The starting design is an antibody Fv against a MoaD/ThiS family protein from Actinomycetota, sitting across a mostly helical surface and an adjoining loop. All structures and binding effects here are computational predictions, not measurements.

Target: MNVRVRVPTQLRDLVAGASVIEVSVGSASDRVTTVATVLDALATQHPALERRIREEQGQTRPHVNVFVGSDNVRDRDGPATPVHASEELSIIPAVSGG

Starting design: VH: DVQLQESGPSLVKPSQTLSLTCSVTGDSVSSNHWSWIRKFPGNRLEYMGYVFSSGLTIYNPSLKSRISITRDTSKNQYYLDLNSVTTEDTATYYCANRYGTYWGQGTLVTVSA VL: DIVLTQSPATLSVTPGNSVSLSCRASQSISDDLHWYQQKSHESPRLLIKFASTLLSGIPSRFSGSGSGTDFTLSINSVETEDFGMYFCQQAFSWPFTFGGGTKLEIK

Computed backbone of the complex, before any changes:
Amino acid sequence: MNVRVRVPTQLRDLVAGASVIEVSVGSASDRVTTVATVLDALATQHPALERRIREEQGQTRPHVNVFVGSDNVRDRDGPATPVHASEELSIIPAVSGG
Amino acid sequence: DVQLQESGPSLVKPSQTLSLTCSVTGDSVSSNHWSWIRKFPGNRLEYMGYVFSSGLTIYNPSLKSRISITRDTSKNQYYLDLNSVTTEDTATYYCANRYGTYWGQGTLVTVSA
Amino acid sequence: DIVLTQSPATLSVTPGNSVSLSCRASQSISDDLHWYQQKSHESPRLLIKFASTLLSGIPSRFSGSGSGTDFTLSINSVETEDFGMYFCQQAFSWPFTFGGGTKLEIK
């Protein structure tokens, strides 16, 4: 299945300027996956972008949010949050609070 | 402390499968991303592939049809299988984590009739 | 594949002097460039990750700089334990690739 990943403006230079990329996950017949699986597949296809999202051991960086549609995954099942083929992940860097 | 150690044959005949083991201590093999890297005579290094903690693998396209990286969580080991070797596969083989902060000592494998 | 070109191939230096080692990428790799040291009969040792981040336990005489295509490893006041091979490695895109190395040797 292919999952669309929306790339924030600040990180688009890591993916040749693209605002959305397609990430291949599992087989063509799969219809659902998880955030963790999408990010692992992202790391195989766009390792520089994944470095900006997750730390070395796979934890999402404290100042980065991942959304499935309008839902922040921190408010759902985190890395285990389901992702359907029709849904989009969005990577949103948090602005540092002062 | 995380420690990695390669083991396997030092001599393999052409056309055979090169099989190496990396034994991991101080971490679980399912808790990190684990790589095989080789160094040819003449100091050329090649990143062969790695396995994610999830079990997903990625292989260097130059080796994709010949390479397999697998794990055994009960033994805390991961493995390299390289099929159909030629003398050009003679190298020192290293296991390492994906980002290269931990390395094994390396094992020289010679492919020779 | 992204080609990393290291220069010079060999660098002879008297201990106490400072040196710079060059790594040039065939395309922009942002800051996803890592430096390794490998002494005879040893495994590679990661010195610097992401162009400029010094790993814990590495002497402060080592530093890295650069972004995009041009990267430099600097050693301020070389010590005798610093002689050996130095490799750069990119992690910007798969497959990850290494430079051909620079041999740092005693003059």

Binder residues carry H: (heavy) or L: (light), and target residues have no prefix. Numbering runs sequentially along each chain, not by an antibody scheme.

CDR-H2 lies against Asp40, Ala43 and Thr44, and CDR-L3 covers Pro47 and Ala48. In CDR-H3, H:Arg98 forms a salt bridge with Glu50 and H:Tyr99 rests on Glu56. The CDR-L1 aspartates face Arg51 and Arg52, with L:Phe50 also against Arg51.

## Mutant 1

H:I58T/H:T101H replaces an isoleucine resting on Thr44 and a threonine that only grazes Glu56. The mutant's predicted affinity is much higher than that of the starting design, and both changes are kept.

H:Thr58 still lies against Thr44, while H:His101 presses against Glu56 and hydrogen-bonds to it. Histidine's longer reach may explain the gain, but neither change is tested alone.

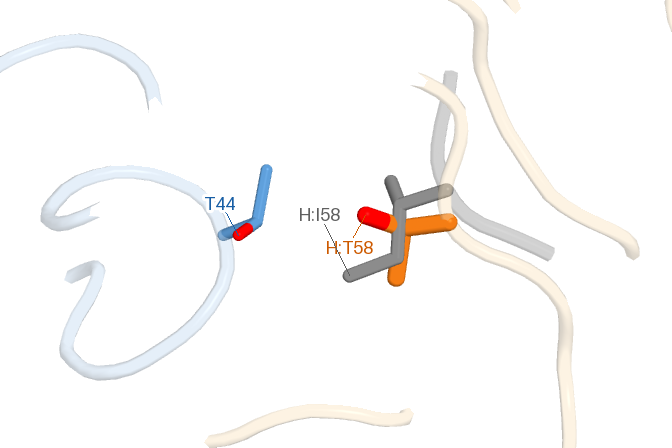
H:I58T beside Thr44, with the old side chain gray, the new one orange and the target blue. These views use one predicted model apiece and draw its polar contacts as dashes; a bond that most other predictions lack is treated as absent in the text.

## Mutant 2

H:Y99R puts arginine in place of the CDR-H3 tyrosine lying against Glu56. Versus the best design so far, it is predicted to bind worse, and it is dropped.

H:Arg99 keeps the Glu56 contact and adds a salt bridge with Glu50. That glutamate already has H:Arg98 as a partner, so the extra charge may not repay the loss of the ring.

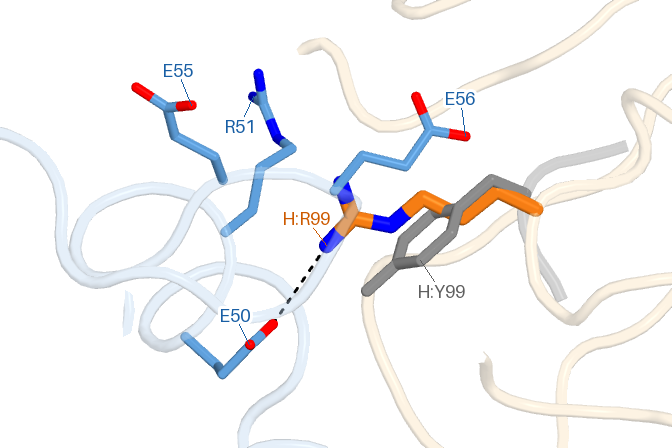
H:Y99R with Glu50, Arg51, Glu55 and Glu56.

## Mutant 3

H:Y99R/L:S93N again replaces the tyrosine on Glu56, along with a CDR-L3 serine that brushes Pro47. Swap these in and the modelled Fv ends up a weaker binder than the best design so far.

L:Asn93 stays marginal. H:Arg99 again meets Glu50 and Glu56, but also lies near Arg61, so repulsion may add to the cost.

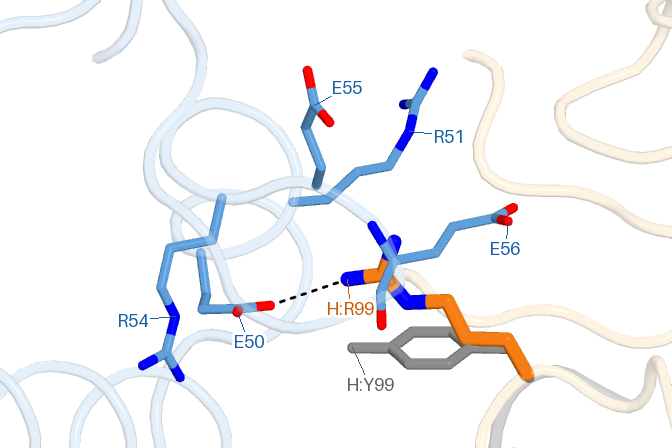
H:Y99R among Glu50, Arg51, Arg54, Glu55 and Glu56.

## Mutant 4

L:D32R/L:F96I changes an aspartate now salt-bridged to Arg51 and Arg52, and a phenylalanine resting on Pro47. These light-chain changes are predicted to weaken binding greatly relative to the best design so far.

The mutant cannot be placed reliably on the target, so its contacts are unknown. A positive charge facing arginines and reduced cover for Pro47 are both plausible causes.

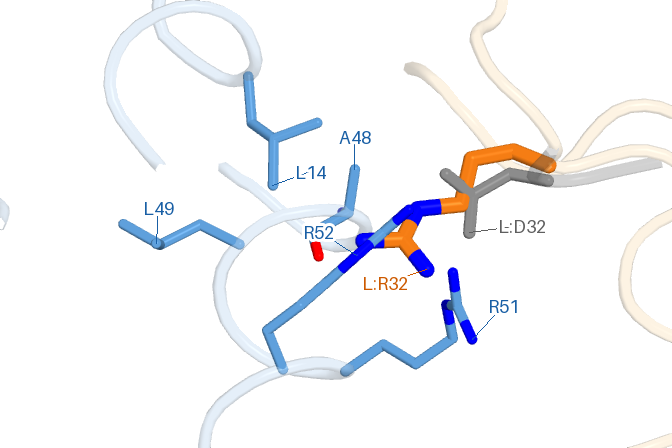
L:D32R laid onto the earlier design's pose, near Leu14, Ala48, Arg51 and Arg52.

## Mutant 5

H:F52L/H:Y99G replaces the CDR-H2 ring on Asp40 and Ala43 and the CDR-H3 ring on Glu56. Computed affinity, compared with that of the best design so far, is much lower.

No trustworthy binding arrangement emerges. Losing both rings probably removes packing surface, and glycine may also loosen CDR-H3.

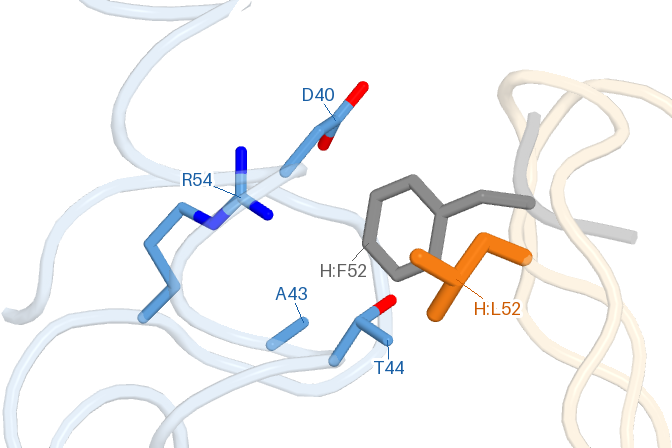
H:F52L with Asp40, Ala43, Thr44 and Arg54.

## Mutant 6

L:F50I/L:F96I substitutes isoleucine for the phenylalanines on Arg51 and Pro47, respectively. Against the best design so far, this mutant is expected to bind far worse.

L:Ile50 still meets Arg51, but L:Ile96 has no lasting contact. L:Asp32 loses its bridge to Arg52 and H:Arg98 sits near the like-charged Arg54, although CDR-H2 gains hydrogen bonds to Asp40 and Thr44. Branched side chains seem to be poor substitutes for flat rings here.

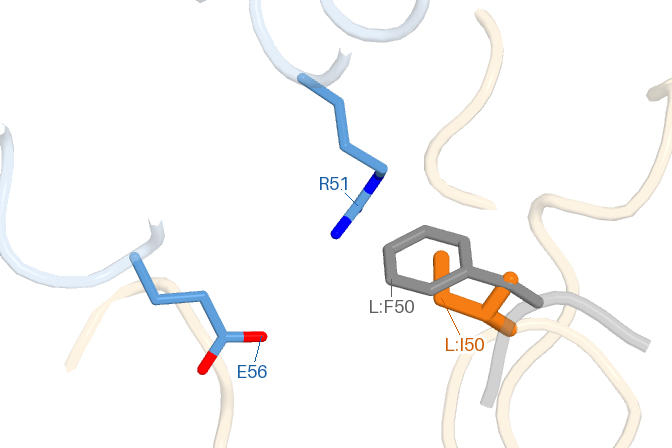
L:F50I beside Arg51 and Glu56.

## Mutant 7

L:W94Y/L:F96H alters a CDR-L3 tryptophan that skims Thr44 and Pro47, and the phenylalanine on Pro47. With these swapped in, the Fv is predicted to be a much weaker binder than the best design so far.

L:Tyr94 remains peripheral and L:His96 only grazes Pro47. Despite added contacts with Asp40 and Glu56, the L:Asp32 bridge to Arg52 goes and H:Arg98 again nears Arg54. Histidine may be too small and polar to cover the proline.

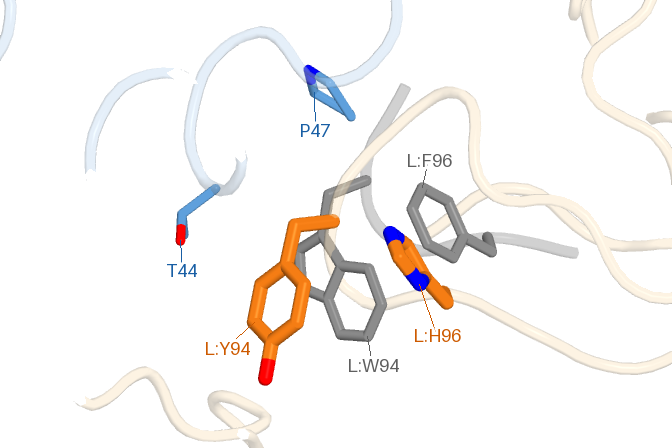
L:W94Y/L:F96H with Thr44 and Pro47.

## Mutant 8

H:S54T/H:Y99F adds a methyl to the serine hydrogen-bonded to Asp40 and removes the hydroxyl from the tyrosine on Glu56. These heavy-chain changes sharply weaken computed binding relative to the best design so far.

H:Thr54 keeps the hydrogen bond, H:Phe99 lies against Arg51 and Glu56, and H:Thr58 gains a hydrogen bond to Thr44. L:Asp32 loses its bridge to Arg52, but otherwise the contacts do little to explain so large a drop.

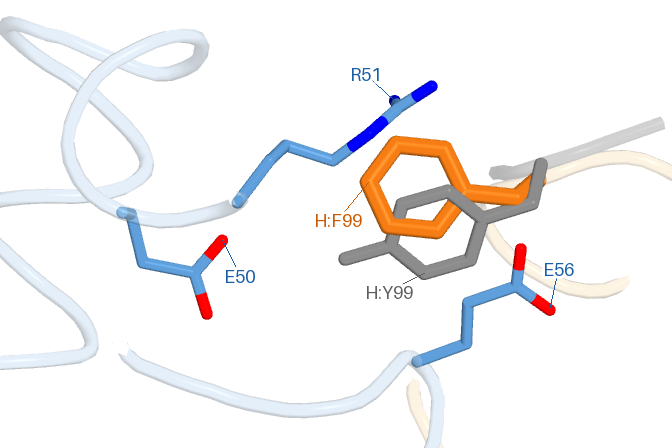
H:Y99F with Glu50, Arg51 and Glu56.

## Mutant 9

L:S30I/L:T53R replaces a CDR-L1 serine hydrogen-bonded to Arg52 and a CDR-L2 threonine with no regular partner on the target. The mutant's expected affinity is lower than that of the best design so far.

L:Ile30 merely brushes Asp13 and Leu14, and L:Arg53 finds no partner. Arg52 loses both the serine's hydrogen bond and its bridge to L:Asp32, which probably outweighs new hydrogen bonds elsewhere to Thr44, Glu50 and Arg51.

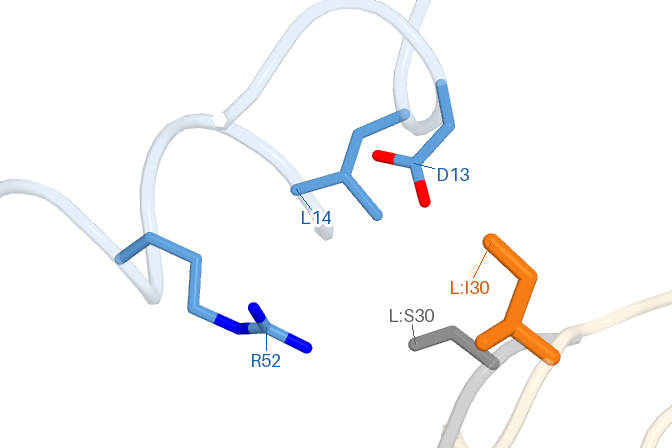
L:S30I near Asp13, Leu14 and Arg52.

## Mutant 10

H:L56F/L:F96Y, made on the design still carried forward from mutant 1, changes the CDR-H2 leucine on Asp40 and the phenylalanine on Pro47. Versus that design, it is predicted to bind better, and both changes are kept.

H:Phe56 spans Asp40 and Ala41, while L:Tyr96 holds on to Pro47. H:Thr58 gains a hydrogen bond to Thr44, and the backbones of L:Phe92 and Ala48 also hydrogen-bond. The larger side chains may seat the Fv more snugly, though their contributions cannot be separated.

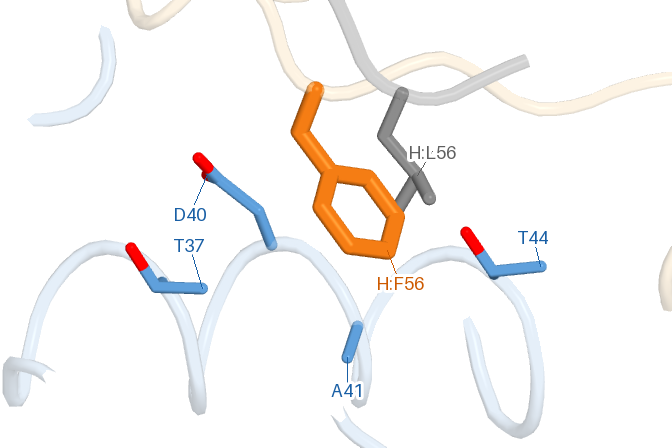
H:L56F with Thr37, Asp40, Ala41 and Thr44.

## Mutant 11

L:D31S/L:S93K changes an aspartate salt-bridged to Arg51 and Arg52, and the serine at the edge of Pro47. Swap these in and the modelled Fv becomes a far weaker binder than the best design so far.

L:Ser31 hardly reaches Arg52, and L:Lys93 stays marginal. The L:Asp32 bridge to Arg51 also goes, as do the hydrogen bonds of L:Ser30 and L:Phe92, though CDR-H3 gains some packing. A more positive light chain likely suits this basic patch poorly.

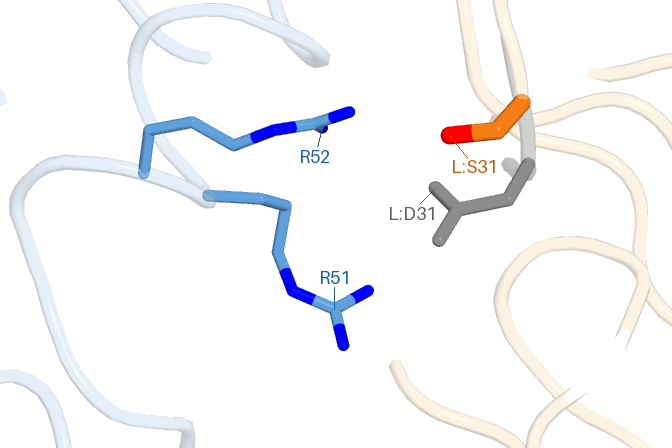
L:D31S beside Arg51 and Arg52.

## Mutant 12

H:F52Y/L:F50N adds a hydroxyl to the ring on Asp40 and Ala43, and trades the ring on Arg51 for an amide. These CDR-H2 and CDR-L2 changes are expected to weaken binding greatly compared with the best design so far.

The pose is too uncertain to read contacts from. The hydroxyl may crowd the helix, or asparagine may leave Arg51 uncovered.

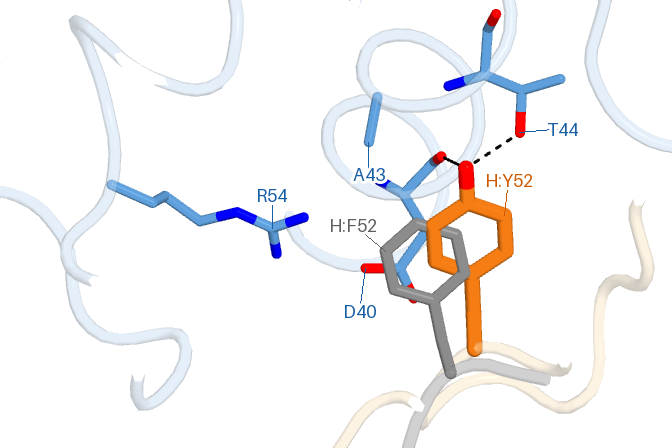
H:F52Y with Asp40, Ala43, Thr44 and Arg54.

## Mutant 13

L:F50W enlarges the CDR-L2 ring that lies against Arg51. Predicted affinity, compared with that of the best design so far, is higher, and the change is kept.

L:Trp50 stays on Arg51 and adds a hydrogen bond to Glu56. The likely advantage is that indole offers both a flat face for the arginine and an NH donor, which phenylalanine lacks.

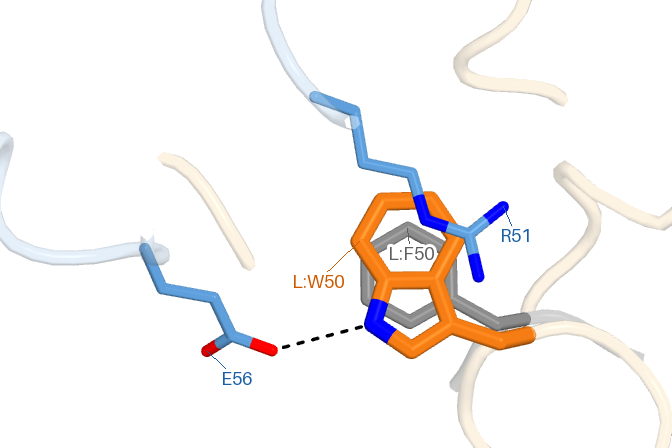
L:F50W beside Arg51 and Glu56.

## Mutant 14

H:T58S/L:D31W replaces the threonine that rests on and hydrogen-bonds to Thr44, and an aspartate paired with Arg51 and Arg52. Versus the best design so far, it is computed to bind worse and is dropped.

H:Ser58 keeps only the hydrogen bond. L:Trp31 leans on Arg52 but cannot form salt bridges, and L:Asp32 loses its bridge to Arg51. The new packing, including L:Trp50 against Glu56, apparently does not cover these losses.

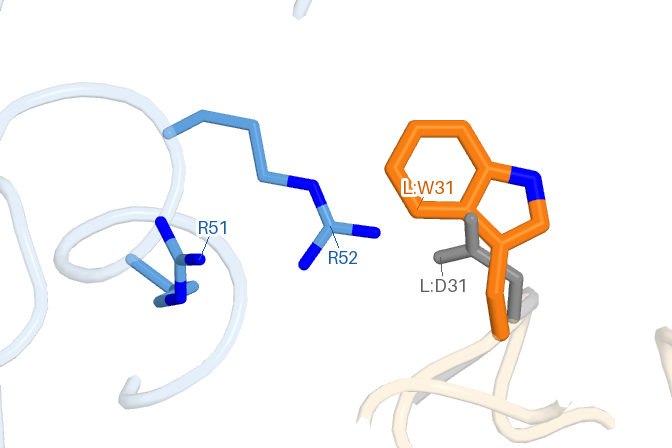
L:D31W beside Arg51 and Arg52.

## Mutant 15

H:H33N/L:Y96I changes a CDR-H1 histidine that skims Glu56, Gln57 and Gly58, and the tyrosine on Pro47. With both swapped in, the Fv is predicted to be a weaker binder than the best design so far, so neither is kept.

Neither new residue stays in contact with the target, and H:Arg98 comes near Arg54. As in mutant 6, isoleucine seems unable to cover Pro47, though the histidine's loss may also matter.

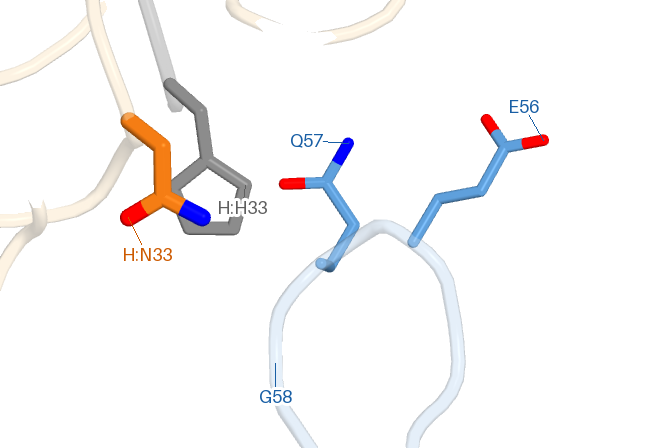
H:H33N near Glu56, Gln57 and Gly58.

## The resulting design

The overall best is mutant 13, which carries H:L56F/H:I58T/H:T101H/L:F50W/L:F96Y. It is predicted to bind far better than the starting design, with a confidently modelled interface.

Final design: VH: DVQLQESGPSLVKPSQTLSLTCSVTGDSVSSNHWSWIRKFPGNRLEYMGYVFSSGFTTYNPSLKSRISITRDTSKNQYYLDLNSVTTEDTATYYCANRYGHYWGQGTLVTVSA VL: DIVLTQSPATLSVTPGNSVSLSCRASQSISDDLHWYQQKSHESPRLLIKWASTLLSGIPSRFSGSGSGTDFTLSINSVETEDFGMYFCQQAFSWPYTFGGGTKLEIK

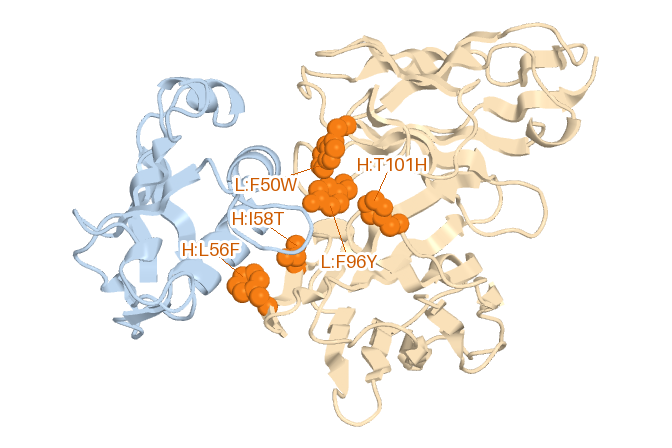
The final complex, with the target pale blue, the binder pale orange and the side chains that differ from the start as orange spheres.

## What the target wants

At Arg51 and Arg52, the predictions favor acidic side chains at L:31 and L:32, supported by a small hydrogen-bonding residue at L:30. Glu50 pairs with H:Arg98, while Glu56 takes hydrogen bonds from H:His101 and L:Trp50, a salt bridge from the framework residue L:Lys49, and packing from H:Tyr99.

From Asp40 to Ala48, they favor aromatic cover: H:Phe52 and H:Phe56 around Asp40, L:Trp94 on Thr44, tyrosine or phenylalanine at L:96 on Pro47, and L:Phe92 on Ala48 and nearby Leu14. The small polar H:Ser54 and H:Thr58 supply hydrogen bonds to Asp40 and Thr44.

They disfavor removing or reversing the CDR-L1 charges, trading interface rings for aliphatic or small polar side chains, and placing arginine at H:99, even though it adds a salt bridge. Only H:Y99R and L:F50W are tested alone, so preferences at other positions are less certain.